# Mutations in an antibody Fv against a MaoC-like domain-containing protein

The target was a MaoC-like domain-containing protein from Stappia.

Target sequence: MTGPSFSGVPAVGTTFEPTRLTIIDAEAVAAYARASGDNNPIHLDEAAAKKAGLDGPIAHGMLMMGRLEAPVREWLPGWRITRLQVRFMRPLAVGGGLSIAGRVAKADTRGTSAHLILRLMLRDGDGNPLAVGEADLTDLREA

Starting Fv, with heavy (H:) and light (L:) chains each numbered sequentially: VH: QVQLQESGPGLVKPSETLSLTCTVSGFPIVSRAWHWVRQAPGKGLEWLGVIFPSGKTKYNTPFTSRLTISVDTSKNQFSLKLSSVTAADTAVYYCARFYDDYLDHWGQGTLVTVSS VL: EIVLTQSPDFQSVTPKEKVTITCRASQSVYDYLHWYQQKPDQSPKLLIKHASILDSGIPSRFSGSGSGTDFTLTINSLEAEDAATYYCQQGLYNPLTFGQGTKLEIK

All structures and effects on binding described here were computed rather than measured.

## Trial 1: H:S54→I and L:Y93→N

H:S54 in CDR-H2 had no stable contact, while L:Y93 in CDR-L3 lay against target M89. The pair reduced predicted binding, and the starting design remained the parent. H:I54 only grazed target G125, and L:N93 left M89 for a marginal contact with target P129. Lost aromatic packing against methionine was a plausible cause, although neither mutation was tested alone.

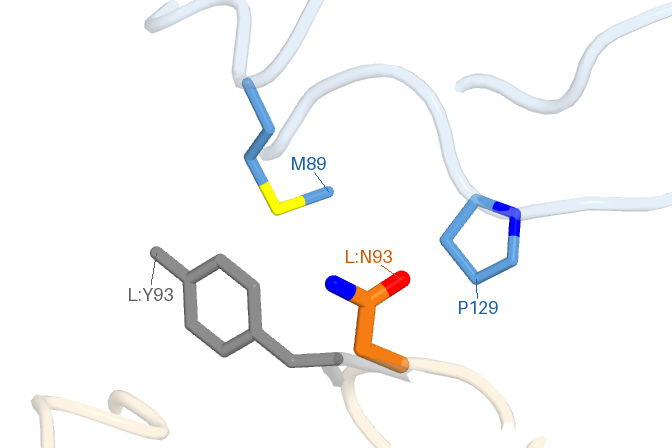
L:Y93→N with target M89 and P129, showing the old side chain in gray, the new one in orange and target residues in blue. These views use one predicted model apiece and draw its polar contacts as dashes; the text counts only contacts that most of the models share.

## Trial 2: H:F52→L, H:D100→S and L:Y93→Q

H:F52 in CDR-H2 brushed target D126, H:D100 in CDR-H3 made a backbone hydrogen bond with target R123, and L:Y93 covered target M89. Predicted binding was reduced. H:L52 had no stable contact, H:S100 only grazed target T15, and L:Q93 rested on target P129. Losing the R123 bond, the M89 packing or both probably contributed.

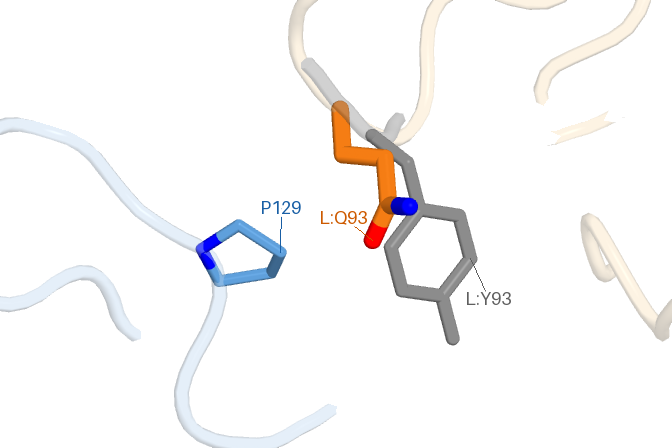
L:Y93→Q with target P129, with the parent superimposed on the variant's pose.

## Trial 3: L:Y30→F and L:I53→Q

L:Y30 in CDR-L1 packed against target V132, and L:I53 in CDR-L2 just reached target V12. These mutations improved predicted binding, and the variant became the parent. L:F30 kept V132 and also met target R87 and R119, while L:Q53 skimmed target V12 and G13. Without its hydroxyl, the ring may have settled better along the arginine side chains, though its contribution was not isolated.

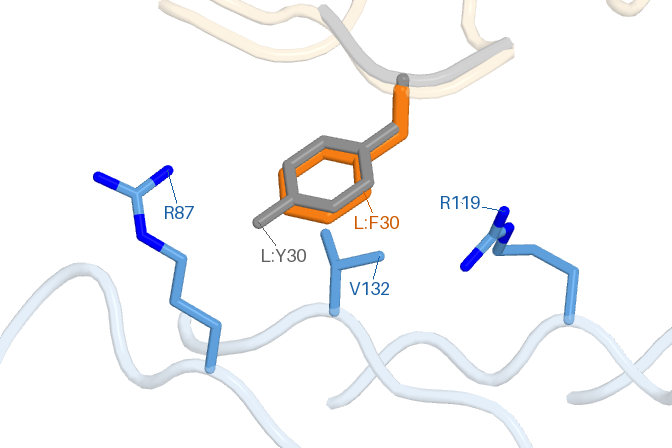
L:Y30→F with target R87, R119 and V132.

## Trial 4: H:Y99→F

H:Y99 in CDR-H3 had no persistent contact with the target. Removing its hydroxyl reduced predicted binding. Phenylalanine made no stable contact either, but the pose shifted and L:L92 gained packing against target M121. The contacts did not explain the loss.

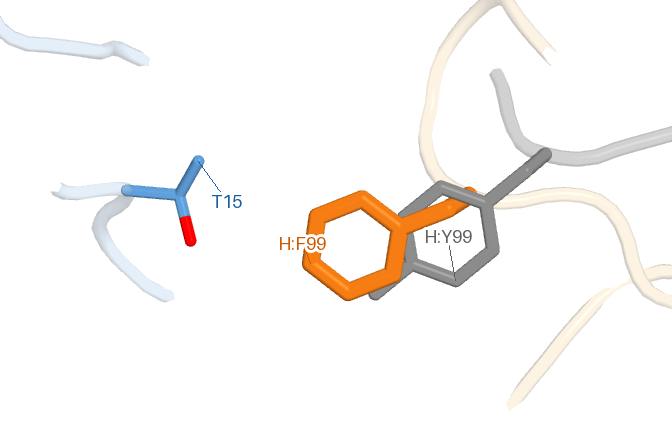
H:Y99→F with target T15.

## Trial 5: H:P53→K

H:P53 in CDR-H2 made no stable target contact. With lysine there, predicted binding improved, and the mutation was carried forward. H:K53 also lacked a lasting partner, so the effect may have been indirect, perhaps through releasing proline's constraint on the loop backbone.

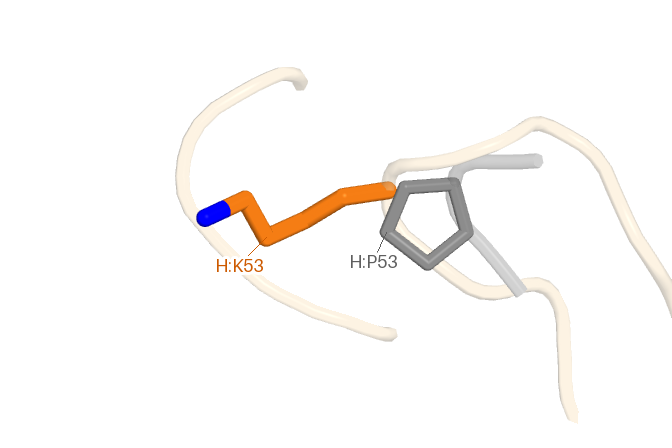
H:P53→K, with no target residue near enough to be drawn.

## Trial 6: L:Y32→E and L:Y93→F

L:Y32 in CDR-L1 lay against target R119, M121 and V132, and L:Y93 against target M89. Predicted binding was greatly reduced. L:E32 kept M121 and formed a salt bridge with target R103, but lost R119 and V132. Elsewhere, H:F52 gained packing against target D126 and N128, and H:S54 a hydrogen bond to D126. Because L:F93 preserved the M89 contact, the likelier cause was removal of the L:Y32 ring from a partly hydrophobic surface poorly suited to a carboxylate.

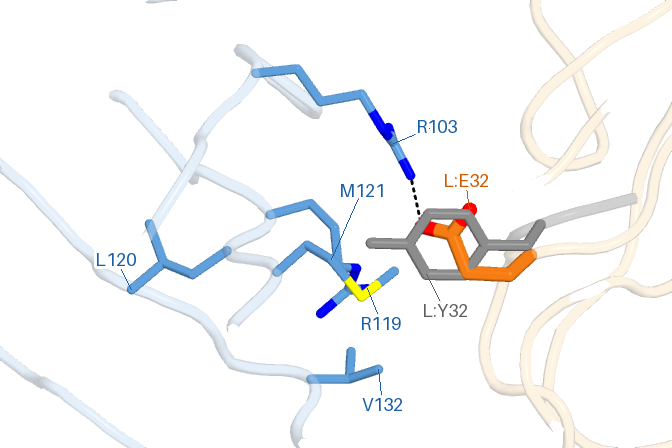
L:Y32→E with target R103, R119, L120, M121 and V132.

## Trial 7: L:D31→E, L:L92→K and L:Y93→K

L:D31 in CDR-L1 formed salt bridges with target R103 and R119. In CDR-L3, L:L92 nestled among target M89, P129 and V132, and L:Y93 shared M89. The combination sharply reduced predicted binding, and the Fv could not be placed reliably. The lysines probably suited neither the hydrophobic patch nor the nearby arginines, although the longer acid could also have contributed.

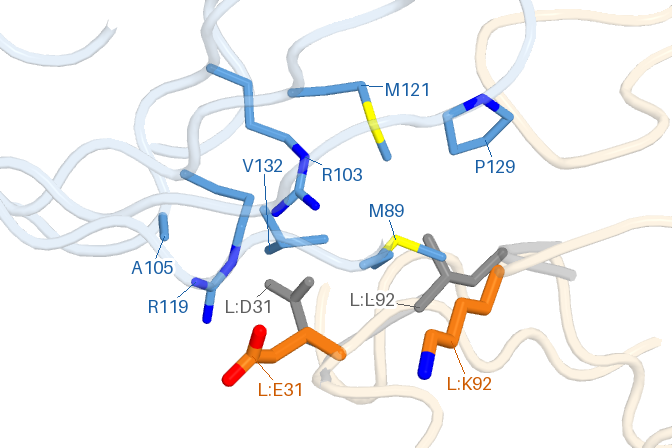
L:L92→K and L:D31→E superimposed on the parent's pose, with target residues including M89, R103, R119, P129 and V132.

## Trial 8: L:F30→S, L:D31→S and L:Y93→E

L:F30 contacted target R87 and V132, L:D31 paired with target R103 and R119, and L:Y93 rested on target M89. A large reduction in predicted binding followed, with no dependable pose from which to read contacts. Removing two aromatic rings together with the bridging carboxylate presumably stripped away too much of the light-chain interface.

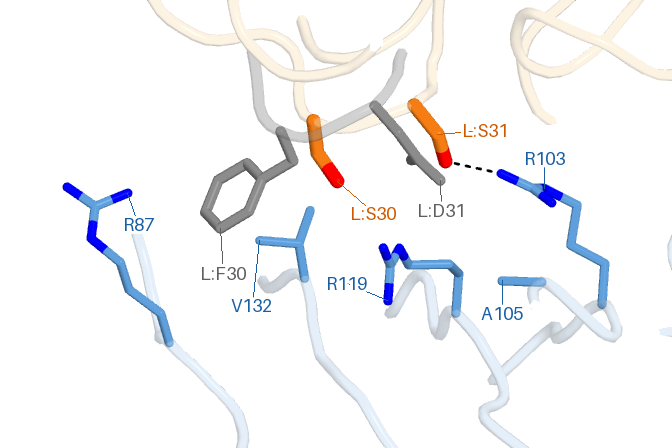
L:D31→S and L:F30→S with target R87, R103, A105, R119 and V132.

## Trial 9: H:K58→Q, L:D31→S and L:Y32→N

H:K58 in CDR-H2 hydrogen-bonded to target N128. L:D31 bridged target R103 and R119, while L:Y32 covered target R119, M121 and V132. Predicted binding was strongly reduced, and the orientation of the Fv was uncertain. Small neutral side chains in CDR-L1 probably could replace neither the aspartate's charge nor the tyrosine's broad surface.

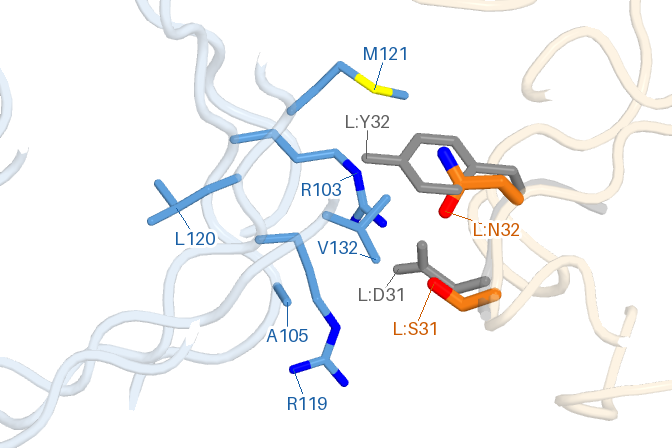
L:Y32→N and L:D31→S with target residues including R103, R119, M121 and V132.

## Trial 10: H:Y99→F

This mutation recurred in the parent carrying H:K53, where H:Y99 lightly touched target T15. Predicted binding was essentially unchanged, and the parent was retained. H:F99 had no stable contact. Comparison with trial 4 suggested that the cost of losing the hydroxyl depended on the surrounding design.

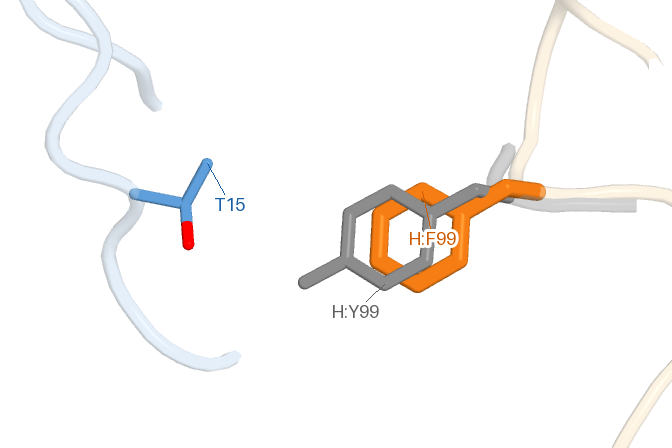
H:Y99→F with target T15.

## Trial 11: H:D100→R, L:H50→D and L:Q53→M

H:D100 made a backbone hydrogen bond with target R123. In CDR-L2, L:H50 both packed against and hydrogen-bonded to target R103, while L:Q53 skimmed target V12, G13 and R103. Together the mutations greatly reduced predicted binding, and no reliable pose emerged. H:R100 may have been repelled by R123, and L:D50, despite its complementary charge, may have failed to replace the histidine ring against R103.

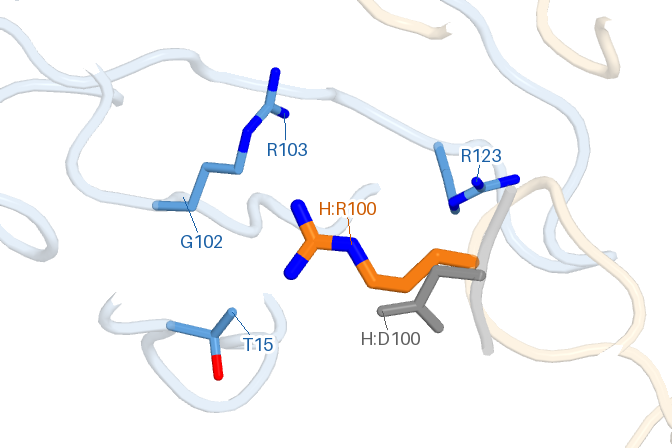
H:D100→R with target T15, G102, R103 and R123.

## Trial 12: H:R32→H

H:R32 in CDR-H1 had no lasting target contact. Histidine left predicted binding about the same and was not carried forward. It made no stable contact either, consistent with a position that contributed little to the interface.

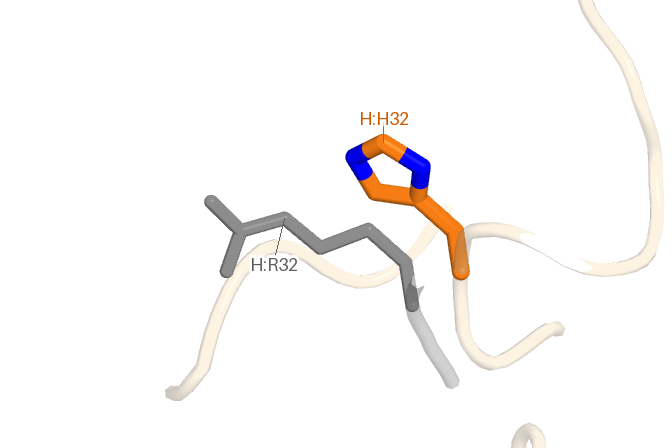
H:R32→H, with no target residue near enough to be drawn.

## Trial 13: H:Y99→H, L:D31→E and L:Q53→S

L:D31 formed salt bridges with target R103 and R119. The other contacts were marginal: H:Y99 with target T15, and L:Q53 with target V12, G13 and R103. Predicted binding was much reduced. L:E31 kept both salt bridges, but the pose shifted, L:H50 lost its hydrogen bond to R103, and neither H:H99 nor L:S53 held a contact. Glutamate's extra methylene may have disturbed the fit around R103, although a mutation at H:Y99 alone had also moved the pose in trial 4.

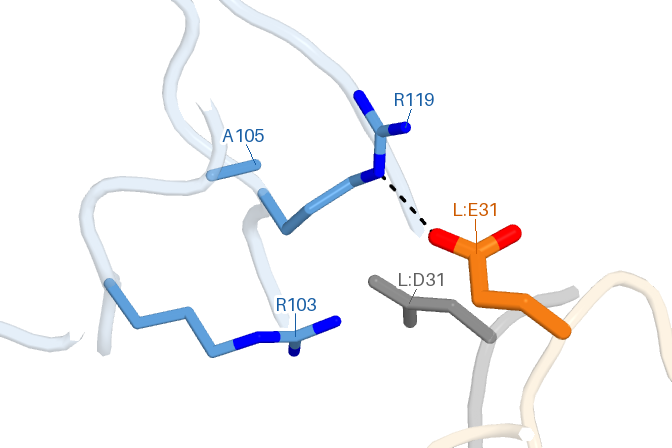
L:D31→E with target R103, A105 and R119.

## Trial 14: H:K58→Q

H:K58 hydrogen-bonded to target N128. Predicted binding was largely unaffected by glutamine, and the parent was kept. H:Q58 preserved the bond, suggesting that a neutral polar side chain sufficed. This also pointed to the CDR-L1 mutations as the likely source of the loss in trial 9.

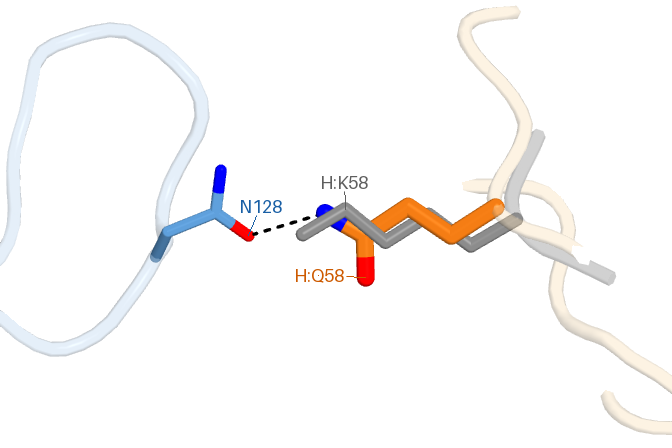
H:K58→Q with target N128.

## Trial 15: H:I29→V, H:F52→L and H:D101→T

These residues, in CDR-H1, CDR-H2 and CDR-H3 respectively, had no stable target contacts in the parent. Predicted binding improved, and all three mutations were carried forward. H:V29 still lacked a partner, H:L52 brushed target D126 and N128, and H:T101 grazed target M121 and R123. Elsewhere, H:S54 gained a hydrogen bond to D126, H:D100 a salt bridge with R123, and L:L92 packing against M121.

The mutations may thus have helped neighboring residues engage. None could be credited individually, and H:F52→L had also been part of the unfavorable combination in trial 2.

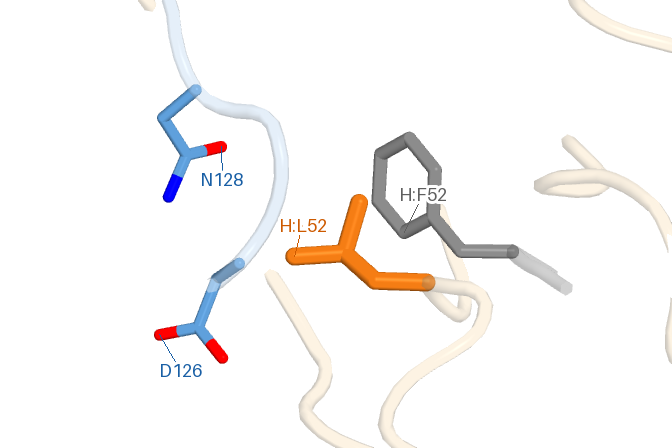
H:F52→L with target D126 and N128.

## Trial 16: H:K56→H

H:K56 in CDR-H2 lay against target D126 and formed a salt bridge with it. There was no appreciable change in predicted binding, and lysine was retained. H:H56 kept the packing and made a hydrogen bond in place of the salt bridge, apparently an adequate exchange.

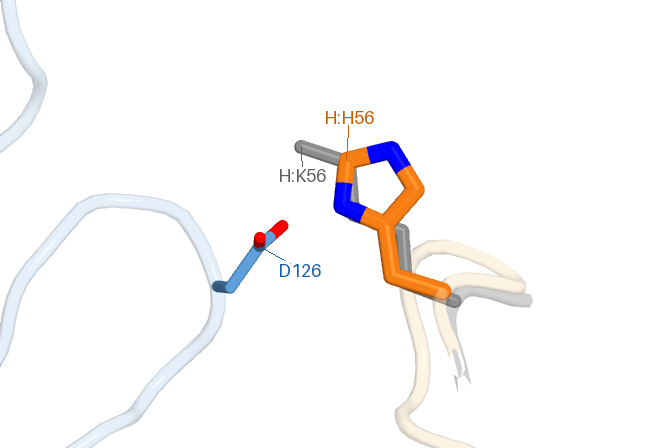
H:K56→H with target D126.

## The final design and the target's preferences

The best design was that of trial 15, carrying H:I29→V, H:F52→L, H:P53→K, H:D101→T, L:Y30→F and L:I53→Q. Its predicted binding was greatly improved over the start, and its interface was modelled with confidence.

Final sequence: VH: QVQLQESGPGLVKPSETLSLTCTVSGFPVVSRAWHWVRQAPGKGLEWLGVILKSGKTKYNTPFTSRLTISVDTSKNQFSLKLSSVTAADTAVYYCARFYDTYLDHWGQGTLVTVSS VL: EIVLTQSPDFQSVTPKEKVTITCRASQSVFDYLHWYQQKPDQSPKLLIKHASQLDSGIPSRFSGSGSGTDFTLTINSLEAEDAATYYCQQGLYNPLTFGQGTKLEIK

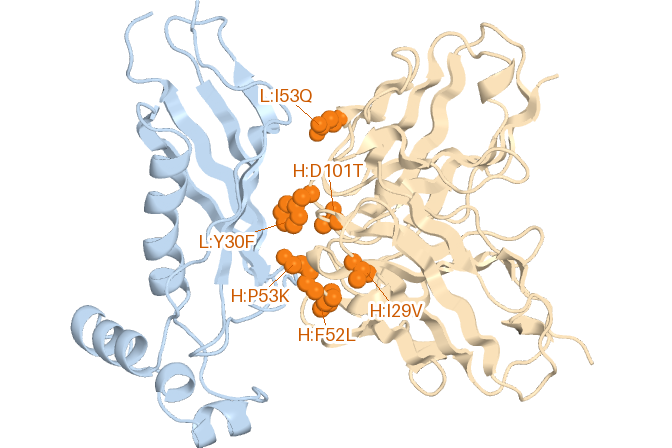
The final complex, with the target in pale blue, the Fv in pale orange and side chains that differ from the start as orange spheres.

The predictions favored aromatic and hydrophobic light-chain residues over the target's methionines, valine and adjacent arginines. L:F30 covered target R87 and V132, L:Y32 covered target R119, M121 and V132, and L:L92 and L:Y93 shared the patch around target M89. They also favored acids facing arginines: L:D31 at target R103 and R119, supported by the L:H50 ring at R103, and H:D100 at target R123. The target loop bearing D126 and N128 suited the polar groups of H:S54, H:K56 and H:K58, and either lysine could individually give way to another hydrogen-bonding residue.

The predictions disfavored combinations that replaced the light-chain aromatics with small polar or charged residues, altered L:D31 even to glutamate, or placed positive charge at L:L92, L:Y93 or H:D100. Because those mutations came in groups, the evidence for preserving this pattern of packing and charge as a whole was stronger than that for any single position.